Reshaping an antibody against an S-layer homology domain protein

Our target is an S-layer homology domain-containing protein from Anaerophilus nitritogenes, possibly just one domain of it. The site is a stretch of exposed loop together with the helices beside it, and the binder is an antibody Fv. All the structures and outcomes here come from computation, so experiments might tell a different story about binding.

The target sequence: SGRSATVFDPNGNITREEMATIIGKVLTQKGKEKANVNELERFSDKINIAPWADENVSLCVKEKIINGMPDNTLMPKQNANRAQGAVMLYKLYQSIQ

The starting heavy and light chains: VH: QVQLVQSGAEVKKPGSSVKVSCKASGGTDDLNFVSWVRQAPGQGLEWMGWIEPSELFTNYAQKFQGRVIITADESSNTAYMELNSLKSEDTAVYYCAKPSNTDKDPSTGRNYFTYDIWGQGTMVTVSS VL: DIVLTQTPLSLPVSLGDQASISCRSSQSVLNSNGGGYLHWYLQKPGQSPKLLIYKVSDRFSGVPDRFSGSGSGTDFTLKISRVEAEDLGVYFCSQRGEGFTLTFGAGTKLELK

This is the structural model for those sequences.
Amino acid sequence: SGRSATVFDPNGNITREEMATIIGKVLTQKGKEKANVNELERFSDKINIAPWADENVSLCVKEKIINGMPDNTLMPKQNANRAQGAVMLYKLYQSIQ
Amino acid sequence: QVQLVQSGAEVKKPGSSVKVSCKASGGTDDLNFVSWVRQAPGQGLEWMGWIEPSELFTNYAQKFQGRVIITADESSNTAYMELNSLKSEDTAVYYCAKPSNTDKDPSTGRNYFTYDIWGQGTMVTVSS
Amino acid sequence: DIVLTQTPLSLPVSLGDQASISCRSSQSVLNSNGGGYLHWYLQKPGQSPKLLIYKVSDRFSGVPDRFSGSGSGTDFTLKISRVEAEDLGVYFCSQRGEGFTLTFGAGTKLELK
């Protein structure tokens, strides 16, 4: 039920905030309500999130698709690897059931 | 509250591999960070690596890099440690351990990872 | 890599004695992201390690007040004011390093004379 197969290109470079944006748009299309950016308050690197990604990253955090590192960093600019991308998609699938 | 229950003891031949499981029970999503530590007979504790299961971040001790693979299945609340190319000096008790989420600095939001929850240990014997 | 050097490696005592165990770190433990603090564990025979002292001096839940931790920089001490039979076992110091790595000292065996 994802919008784009290109989200899962194992050879493409996609950052965590970019992937979260795509997933958040799918969540919204499937009826999830917008998340408050207060979901991001615990993350010490929240300033690094691009403004265009704030809402969808917040929604992914609310839906527990993205949880961050144990030190409460989100690493929004880091590329997601194949295994991490697959986990995010599985969690998207679970969230829209 | 949460308990870590490990798979049973194993006897392995040199050159083979072992995969030890570590299941969290008594909580909901408590398997959100797991380290593996081993202890050879009569010896001290040796950290092998950790996994963050919800996003599959890992880090391995340099000594085990290339031989250890730590994985997790969040849906079953289980972490795994696989050690390849076994040698007799790999004979040890293997522990999984995790921090509780209770020791968080309120001013920084940072977690102090103190390993207060340990599995019962899994004896792995490597012999011909 | 952090190296933790514990002294002594074996500490024979009589019950009721004061015991003191030293842990020296090759790097300062107070300067990392939420994980630079020194911790102490007790491992009794046949058991998994148990957390005793965390963040240098904080006693874990249920730990008697005869246990105290102190230190700063690279030098840390665990003291037991009056050793009881249940305190016998191996004590490990531990430090979490950069990247959430984990280092243990070699251990100090607290045993009866």

Numbering runs sequentially along each chain. Antibody residues are always marked heavy or light, and all others belong to the target.

At the start, heavy CDR-H2 spans much of the site. Heavy Glu55 forms a salt bridge with Arg16 and hydrogen bonds to the backbone of Asn67 and Gly68, while heavy Leu56 and heavy Phe57 meet the helices. The other contacting loops gather around Pro70 and Asp71. We compare each mutant with the reference, meaning the best design so far.

The first mutant combines heavy Phe33 to Glu, heavy Glu52 to Gly and heavy Phe57 to Trp. The first two positions rest against Pro70, and the third against Arg16, Met69, Met75 and Gln84. It ranks far worse, and no reliable complex is predicted. Charge beside a proline, a deleted side chain or a bulkier ring could each be responsible.

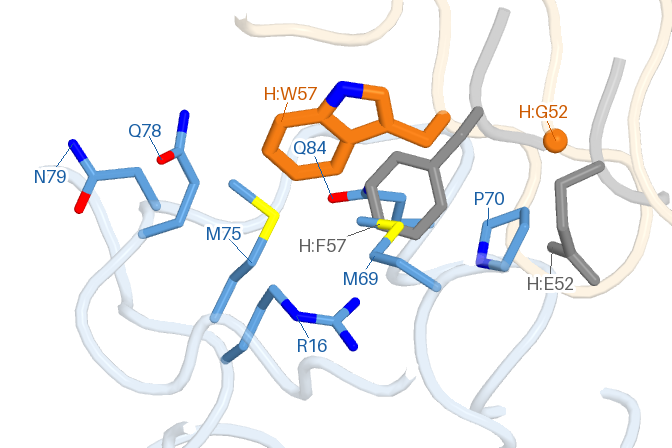
Heavy Phe57 to Trp and heavy Glu52 to Gly near Arg16, Met69, Pro70 and Met75, with old side chains gray, new ones orange and target residues blue. The close-ups each come from a single predicted structure, whose polar contacts are dashed; some don't hold up in repeat predictions, and the text doesn't count them.

Now take heavy Phe33 to Leu alone, replacing that ring against Pro70. Computed binding goes up, and this becomes the reference. The leucine only brushes Met69 and Pro70, but heavy Glu52 now reaches Met69. Perhaps a smaller hydrophobic side chain lets its neighbours settle against the loop.

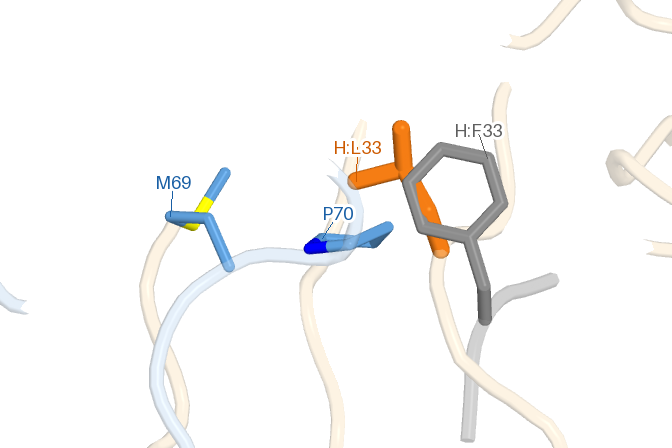
Heavy Phe33 to Leu beside Met69 and Pro70.

Next is heavy Phe113 to His, in CDR-H3, where the phenylalanine lies against Pro70 and Asp71. This ranks lower. Histidine keeps no lasting contact, heavy Asn111 loses its contact with Asp71 and its hydrogen bond to Asn72, and heavy Phe57 leaves Gln84. A more polar ring probably makes a poorer partner for the proline.

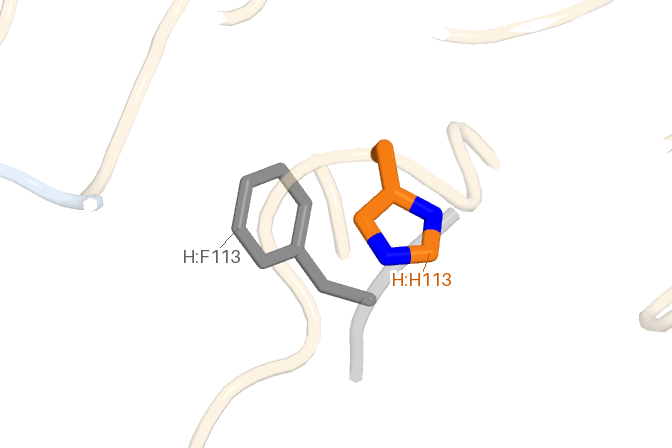
Heavy Phe113 to His, with the old binder overlaid on the new pose and no target residue near enough to draw.

Heavy Thr102 to Trp changes a CDR-H3 residue that has no persistent contact with the target. The ranking is essentially unchanged, and we keep the reference. Tryptophan finds no stable partner either, so its extra surface apparently goes unused.

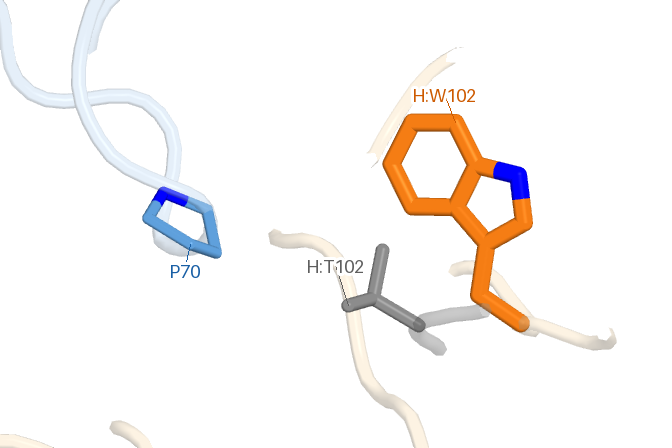
Heavy Thr102 to Trp, shown with Pro70.

Then come heavy Glu52 to Gln, heavy Asn111 to Tyr and light Phe100 to Tyr together. Heavy Glu52 touches Met69. Heavy Asn111 touches Asp71 and hydrogen bonds to Asn72 and the Pro70 backbone, and light Phe100 lies against Met69 and Asp71. The result is a large predicted gain, and all three substitutions carry forward.

Heavy Gln52 keeps Met69 and adds a hydrogen bond to the Gly68 backbone, plausibly because an amide can donate where a carboxylate cannot. Heavy Tyr111 gives up the hydrogen bonds and lies against Asp71 and Asn72. Light Tyr100 adds contact with Met75 and hydrogen bonds to Asp71 and Thr73. Elsewhere, heavy Asn32, heavy Leu33 and heavy Trp50 gain packing, while the salt bridge from heavy Glu74 to Lys91 disappears. This mutant alone cannot divide the credit.

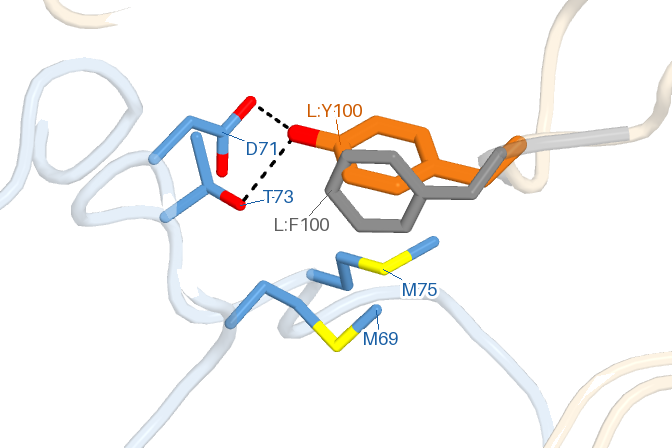
Light Phe100 to Tyr among Met69, Asp71, Thr73 and Met75, with the old binder overlaid on the new pose.

What about light Tyr100 to Trp, replacing the residue that touches both methionines and bonds to Asp71 and Thr73? It scores far below the reference. Tryptophan touches Met69, Pro70 and Asp71, but loses Met75 and the hydrogen bonds. The pose shifts, and heavy Asn32 and heavy Leu33 lose their packing on the loop. Heavy Glu74 regains Lys91 and the heavy Glu55 backbone bonds to Gln84, evidently without making up the difference.

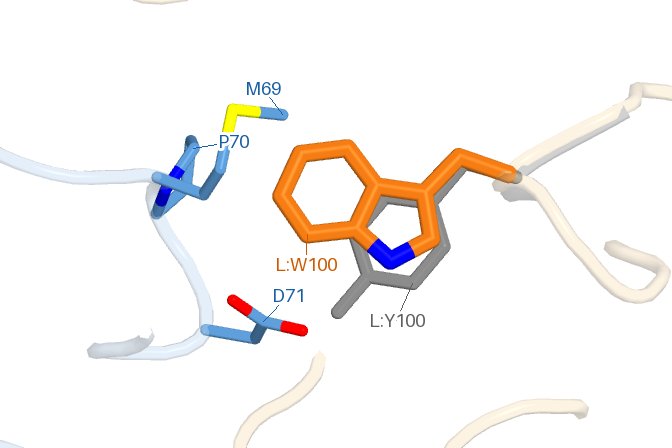
Light Tyr100 to Trp near Met69, Pro70 and Asp71, with the old binder overlaid on the new pose.

Light Tyr100 to Phe removes just the hydroxyl from that same residue. Computed binding goes down sharply. The ring still touches Met69, Asp71 and Met75, but the hydrogen bonds are gone, and heavy Trp50 loses Met75. Since this reverses a single substitution, it is good evidence that the hydroxyl matters, and missing its bonds would help explain the tryptophan too.

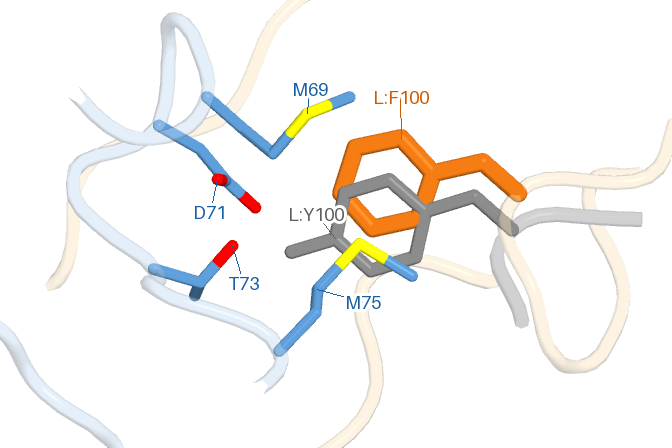
Light Tyr100 to Phe among Met69, Asp71, Thr73 and Met75.

We next pair heavy Gln52 to Lys with heavy Phe113 to Leu. The glutamine bonds to the Gly68 backbone and touches Met69, and the phenylalanine covers Pro70 and Asp71. The pair ranks much lower. Leucine keeps both neighbours, whereas lysine touches Gly68 and Met69 without the hydrogen bond. Heavy Ser54 also loses its bond to Asn67, heavy Glu55 leaves Ile66, and heavy Thr102 leaves Pro70. That casts suspicion on the lysine, without isolating it.

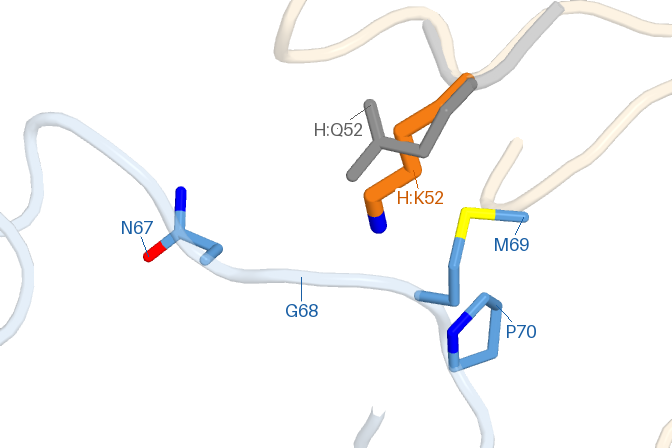
Heavy Gln52 to Lys beside Asn67, Gly68, Met69 and Pro70.

Another mutant carries heavy Thr102 to Ile, heavy Phe113 to Tyr and light Tyr100 to Lys. In this reference both heavy residues touch Pro70, heavy Phe113 also meets Asp71, and light Tyr100 bonds to Asp71 and Thr73. We get a large predicted loss, with no dependable placement of the antibody. Removing the light-chain tyrosine is a likely cause, given the single substitutions there, though the other changes may contribute.

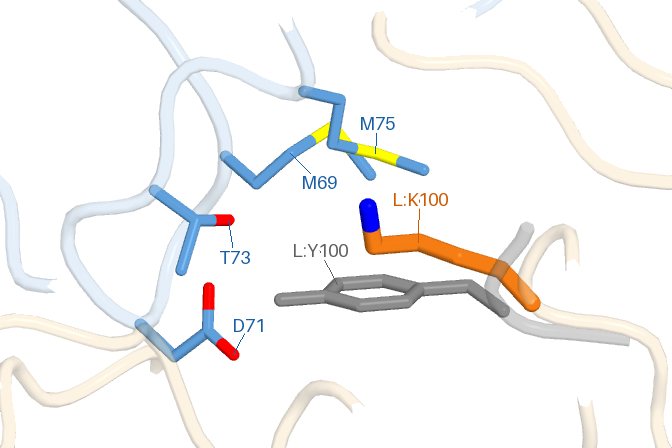
Light Tyr100 to Lys near Met69, Asp71, Thr73 and Met75, with the mutant overlaid on the reference pose.

Heavy Trp50 to Asn and heavy Phe57 to Trp change two aromatics in CDR-H2. Both touch Met69 and Met75, and heavy Phe57 also meets Arg16, Gln78 and Gln84. This mutant ranks far worse, and its binding mode is uncertain. Shrinking one side chain while enlarging the other may spoil the hydrophobic cover over the methionines.

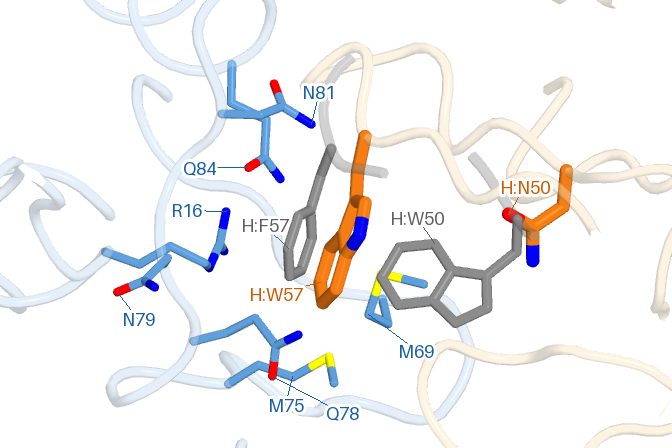
Heavy Phe57 to Trp and heavy Trp50 to Asn near Arg16, Met69, Met75 and Gln84.

Consider heavy Phe57 to Tyr, heavy Tyr111 to Arg and light Gly99 to Asn. The first sits between the methionines and the helices, the second against Asp71 and Asn72, and the third just grazes Met75 and Gln78. The combination scores far below the reference. Heavy Tyr57 gains a hydrogen bond to the Asn79 backbone but loses Met69 and Gln78. Heavy Arg111 keeps its neighbours without forming a salt bridge, light Asn99 only skims Gln78, and heavy Thr102 leaves Pro70. The new bond may be a poor trade for lost packing, though the effects cannot be separated.

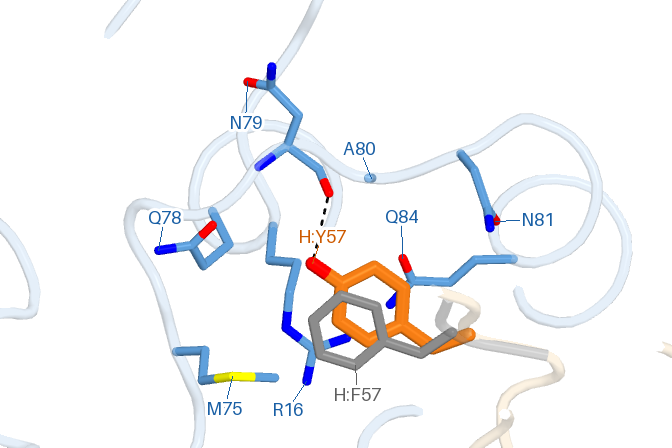
Heavy Phe57 to Tyr near Arg16, Met75, Asn79 and Gln84.

Now we combine heavy Thr102 to Pro with heavy Phe113 to Leu. Both old residues touch Pro70, and the phenylalanine also touches Asp71. This ranks higher and takes over as the reference. Each new side chain contacts both Pro70 and Asp71, and proline may also stiffen CDR-H3 in a useful shape. Neither substitution is tested alone, but leucine is acceptable in this setting, which adds to the suspicion of heavy Lys52 earlier.

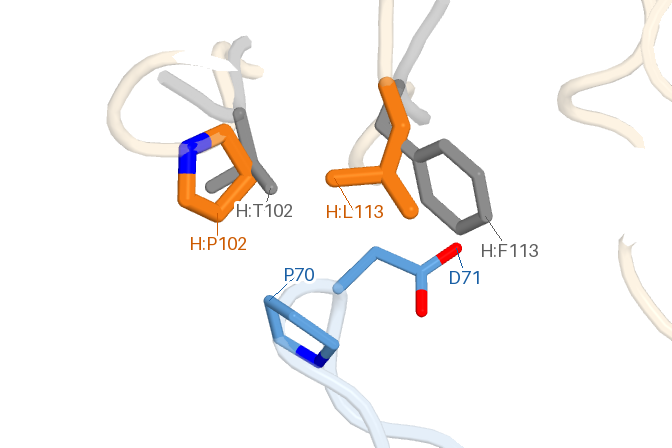
Heavy Phe113 to Leu and heavy Thr102 to Pro beside Pro70 and Asp71.

The next mutant has heavy Leu33 to Val, heavy Phe57 to Ser and heavy Leu113 to Pro. Both leucines rest against Pro70, and the phenylalanine spans the methionines and helices. Computed binding goes down steeply, and no trustworthy complex emerges. All three substitutions shrink a side chain, so lost hydrophobic packing is a reasonable guess.

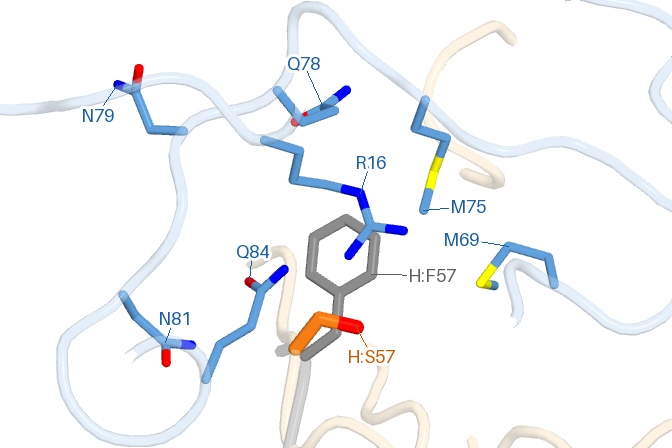
Heavy Phe57 to Ser near Arg16, Met69, Met75 and Gln84.

Then we have heavy Leu33 to Trp, heavy Phe57 to Trp and light Tyr100 to Arg. All three old residues touch Met69, and the tyrosine also bonds to Asp71 and Thr73. The predicted loss is large, and the antibody's position is unresolved. Two bulky rings may crowd the site, and arginine, despite a charge opposite to Asp71, lacks the tyrosine's shape.

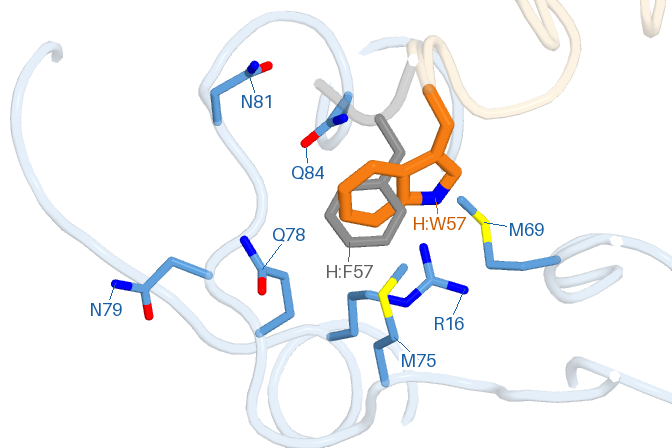
Heavy Phe57 to Trp near Arg16, Met69, Met75 and Gln84.

Heavy Asn32 to Ala, heavy Gln52 to Ser and heavy Ser54 to Thr come together. The asparagine touches Pro70, the glutamine bonds to the Gly68 backbone, and the serine bonds to Asn67 and, through its own backbone, Lys91. The mutant ranks much lower. Heavy Ala32 keeps Pro70 and heavy Ser52 keeps Met69, but those hydrogen bonds vanish, with heavy Thr54 only brushing Lys91. Heavy Glu55 trades Ile66 for Asn67, and heavy Leu33 and heavy Phe57 lose Met69. The polar network seems to need a precise fit.

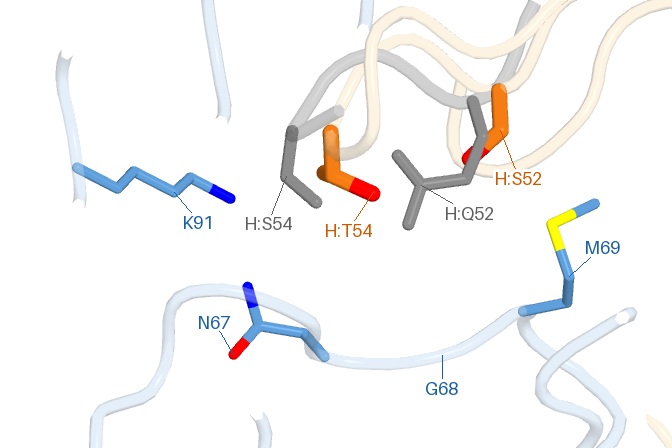
Heavy Gln52 to Ser and heavy Ser54 to Thr beside Asn67, Gly68, Met69 and Lys91.

Heavy Leu56 to Pro alters the residue lying against Ala83 and Val87 on the target's helix. It ranks worse. Proline keeps Val87 but loses Ala83, although the heavy Glu55 backbone gains a hydrogen bond to Lys91. Leucine's longer reach probably suits this small hydrophobic patch.

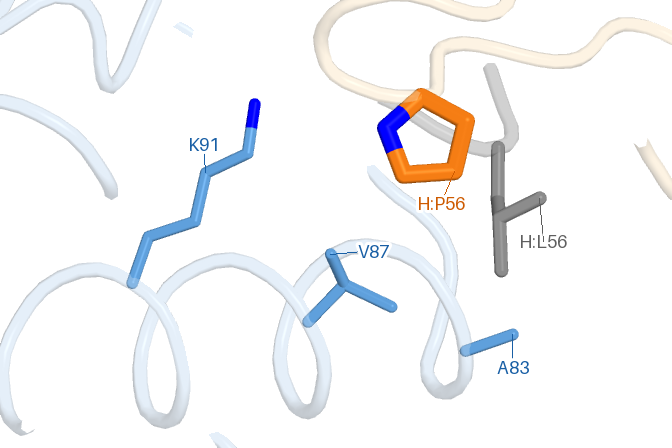
Heavy Leu56 to Pro beside Ala83, Val87 and Lys91.

Now take heavy Gln52 to Glu, heavy Phe57 to Asn and light Arg96 to Ser. These replace the Gly68 backbone partner, the ring over the methionines, and a salt bridge to Asp71. The mutant scores far below the reference, with no convincing pose. Each substitution plausibly removes something useful, so none can take the blame alone.

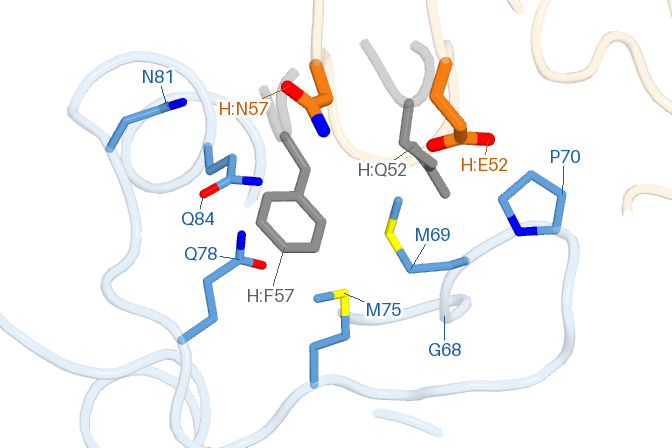
Heavy Phe57 to Asn and heavy Gln52 to Glu near Gly68, Met69, Met75 and Gln84.

The best design overall therefore carries heavy Phe33 to Leu, heavy Glu52 to Gln, heavy Thr102 to Pro, heavy Asn111 to Tyr, heavy Phe113 to Leu and light Phe100 to Tyr. It ranks far better than the start, and its interface is predicted with confidence.

Its sequences: VH: QVQLVQSGAEVKKPGSSVKVSCKASGGTDDLNLVSWVRQAPGQGLEWMGWIQPSELFTNYAQKFQGRVIITADESSNTAYMELNSLKSEDTAVYYCAKPSNPDKDPSTGRYYLTYDIWGQGTMVTVSS VL: DIVLTQTPLSLPVSLGDQASISCRSSQSVLNSNGGGYLHWYLQKPGQSPKLLIYKVSDRFSGVPDRFSGSGSGTDFTLKISRVEAEDLGVYFCSQRGEGYTLTFGAGTKLELK

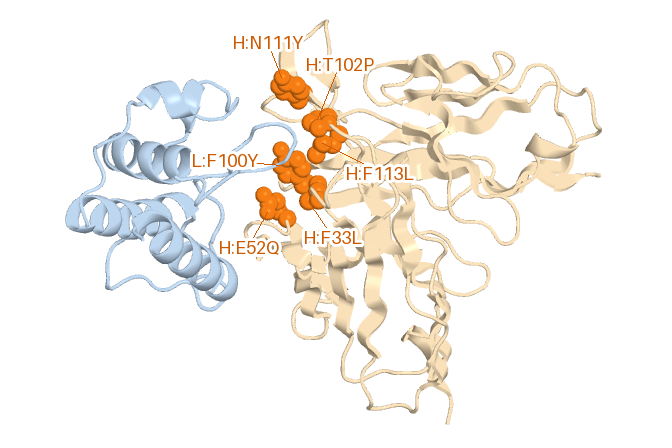
The final complex, with the target pale blue, the antibody pale orange and side chains that differ from the start as orange spheres.

So what does this target want? The predictions favor hydrophobic cover over Met69, Pro70 and Met75, with hydrogen bonds placed around it. The clearest preference is tyrosine at light 100, bonding to Asp71 and Thr73, beside the salt bridge from light Arg96. Around Pro70 and Asp71, the predictions favor leucine at heavy 33 and, as parts of combinations, heavy Pro102, heavy Tyr111 and heavy Leu113.

In CDR-H2, the favored design uses heavy Gln52, heavy Ser54 and heavy Glu55 for polar contacts with Asn67, Gly68, Arg16 and Lys91. Heavy Leu56 covers Ala83 and Val87, while heavy Trp50 and heavy Phe57 meet the methionine patch. Every mutant that replaces heavy Phe57 ranks far lower, though each has other substitutions too. The predictions argue against losing the light Tyr100 hydroxyl, putting histidine at heavy 113 or proline at heavy 56, and, less directly, disturbing the hydrogen bonds to Asn67 and Gly68.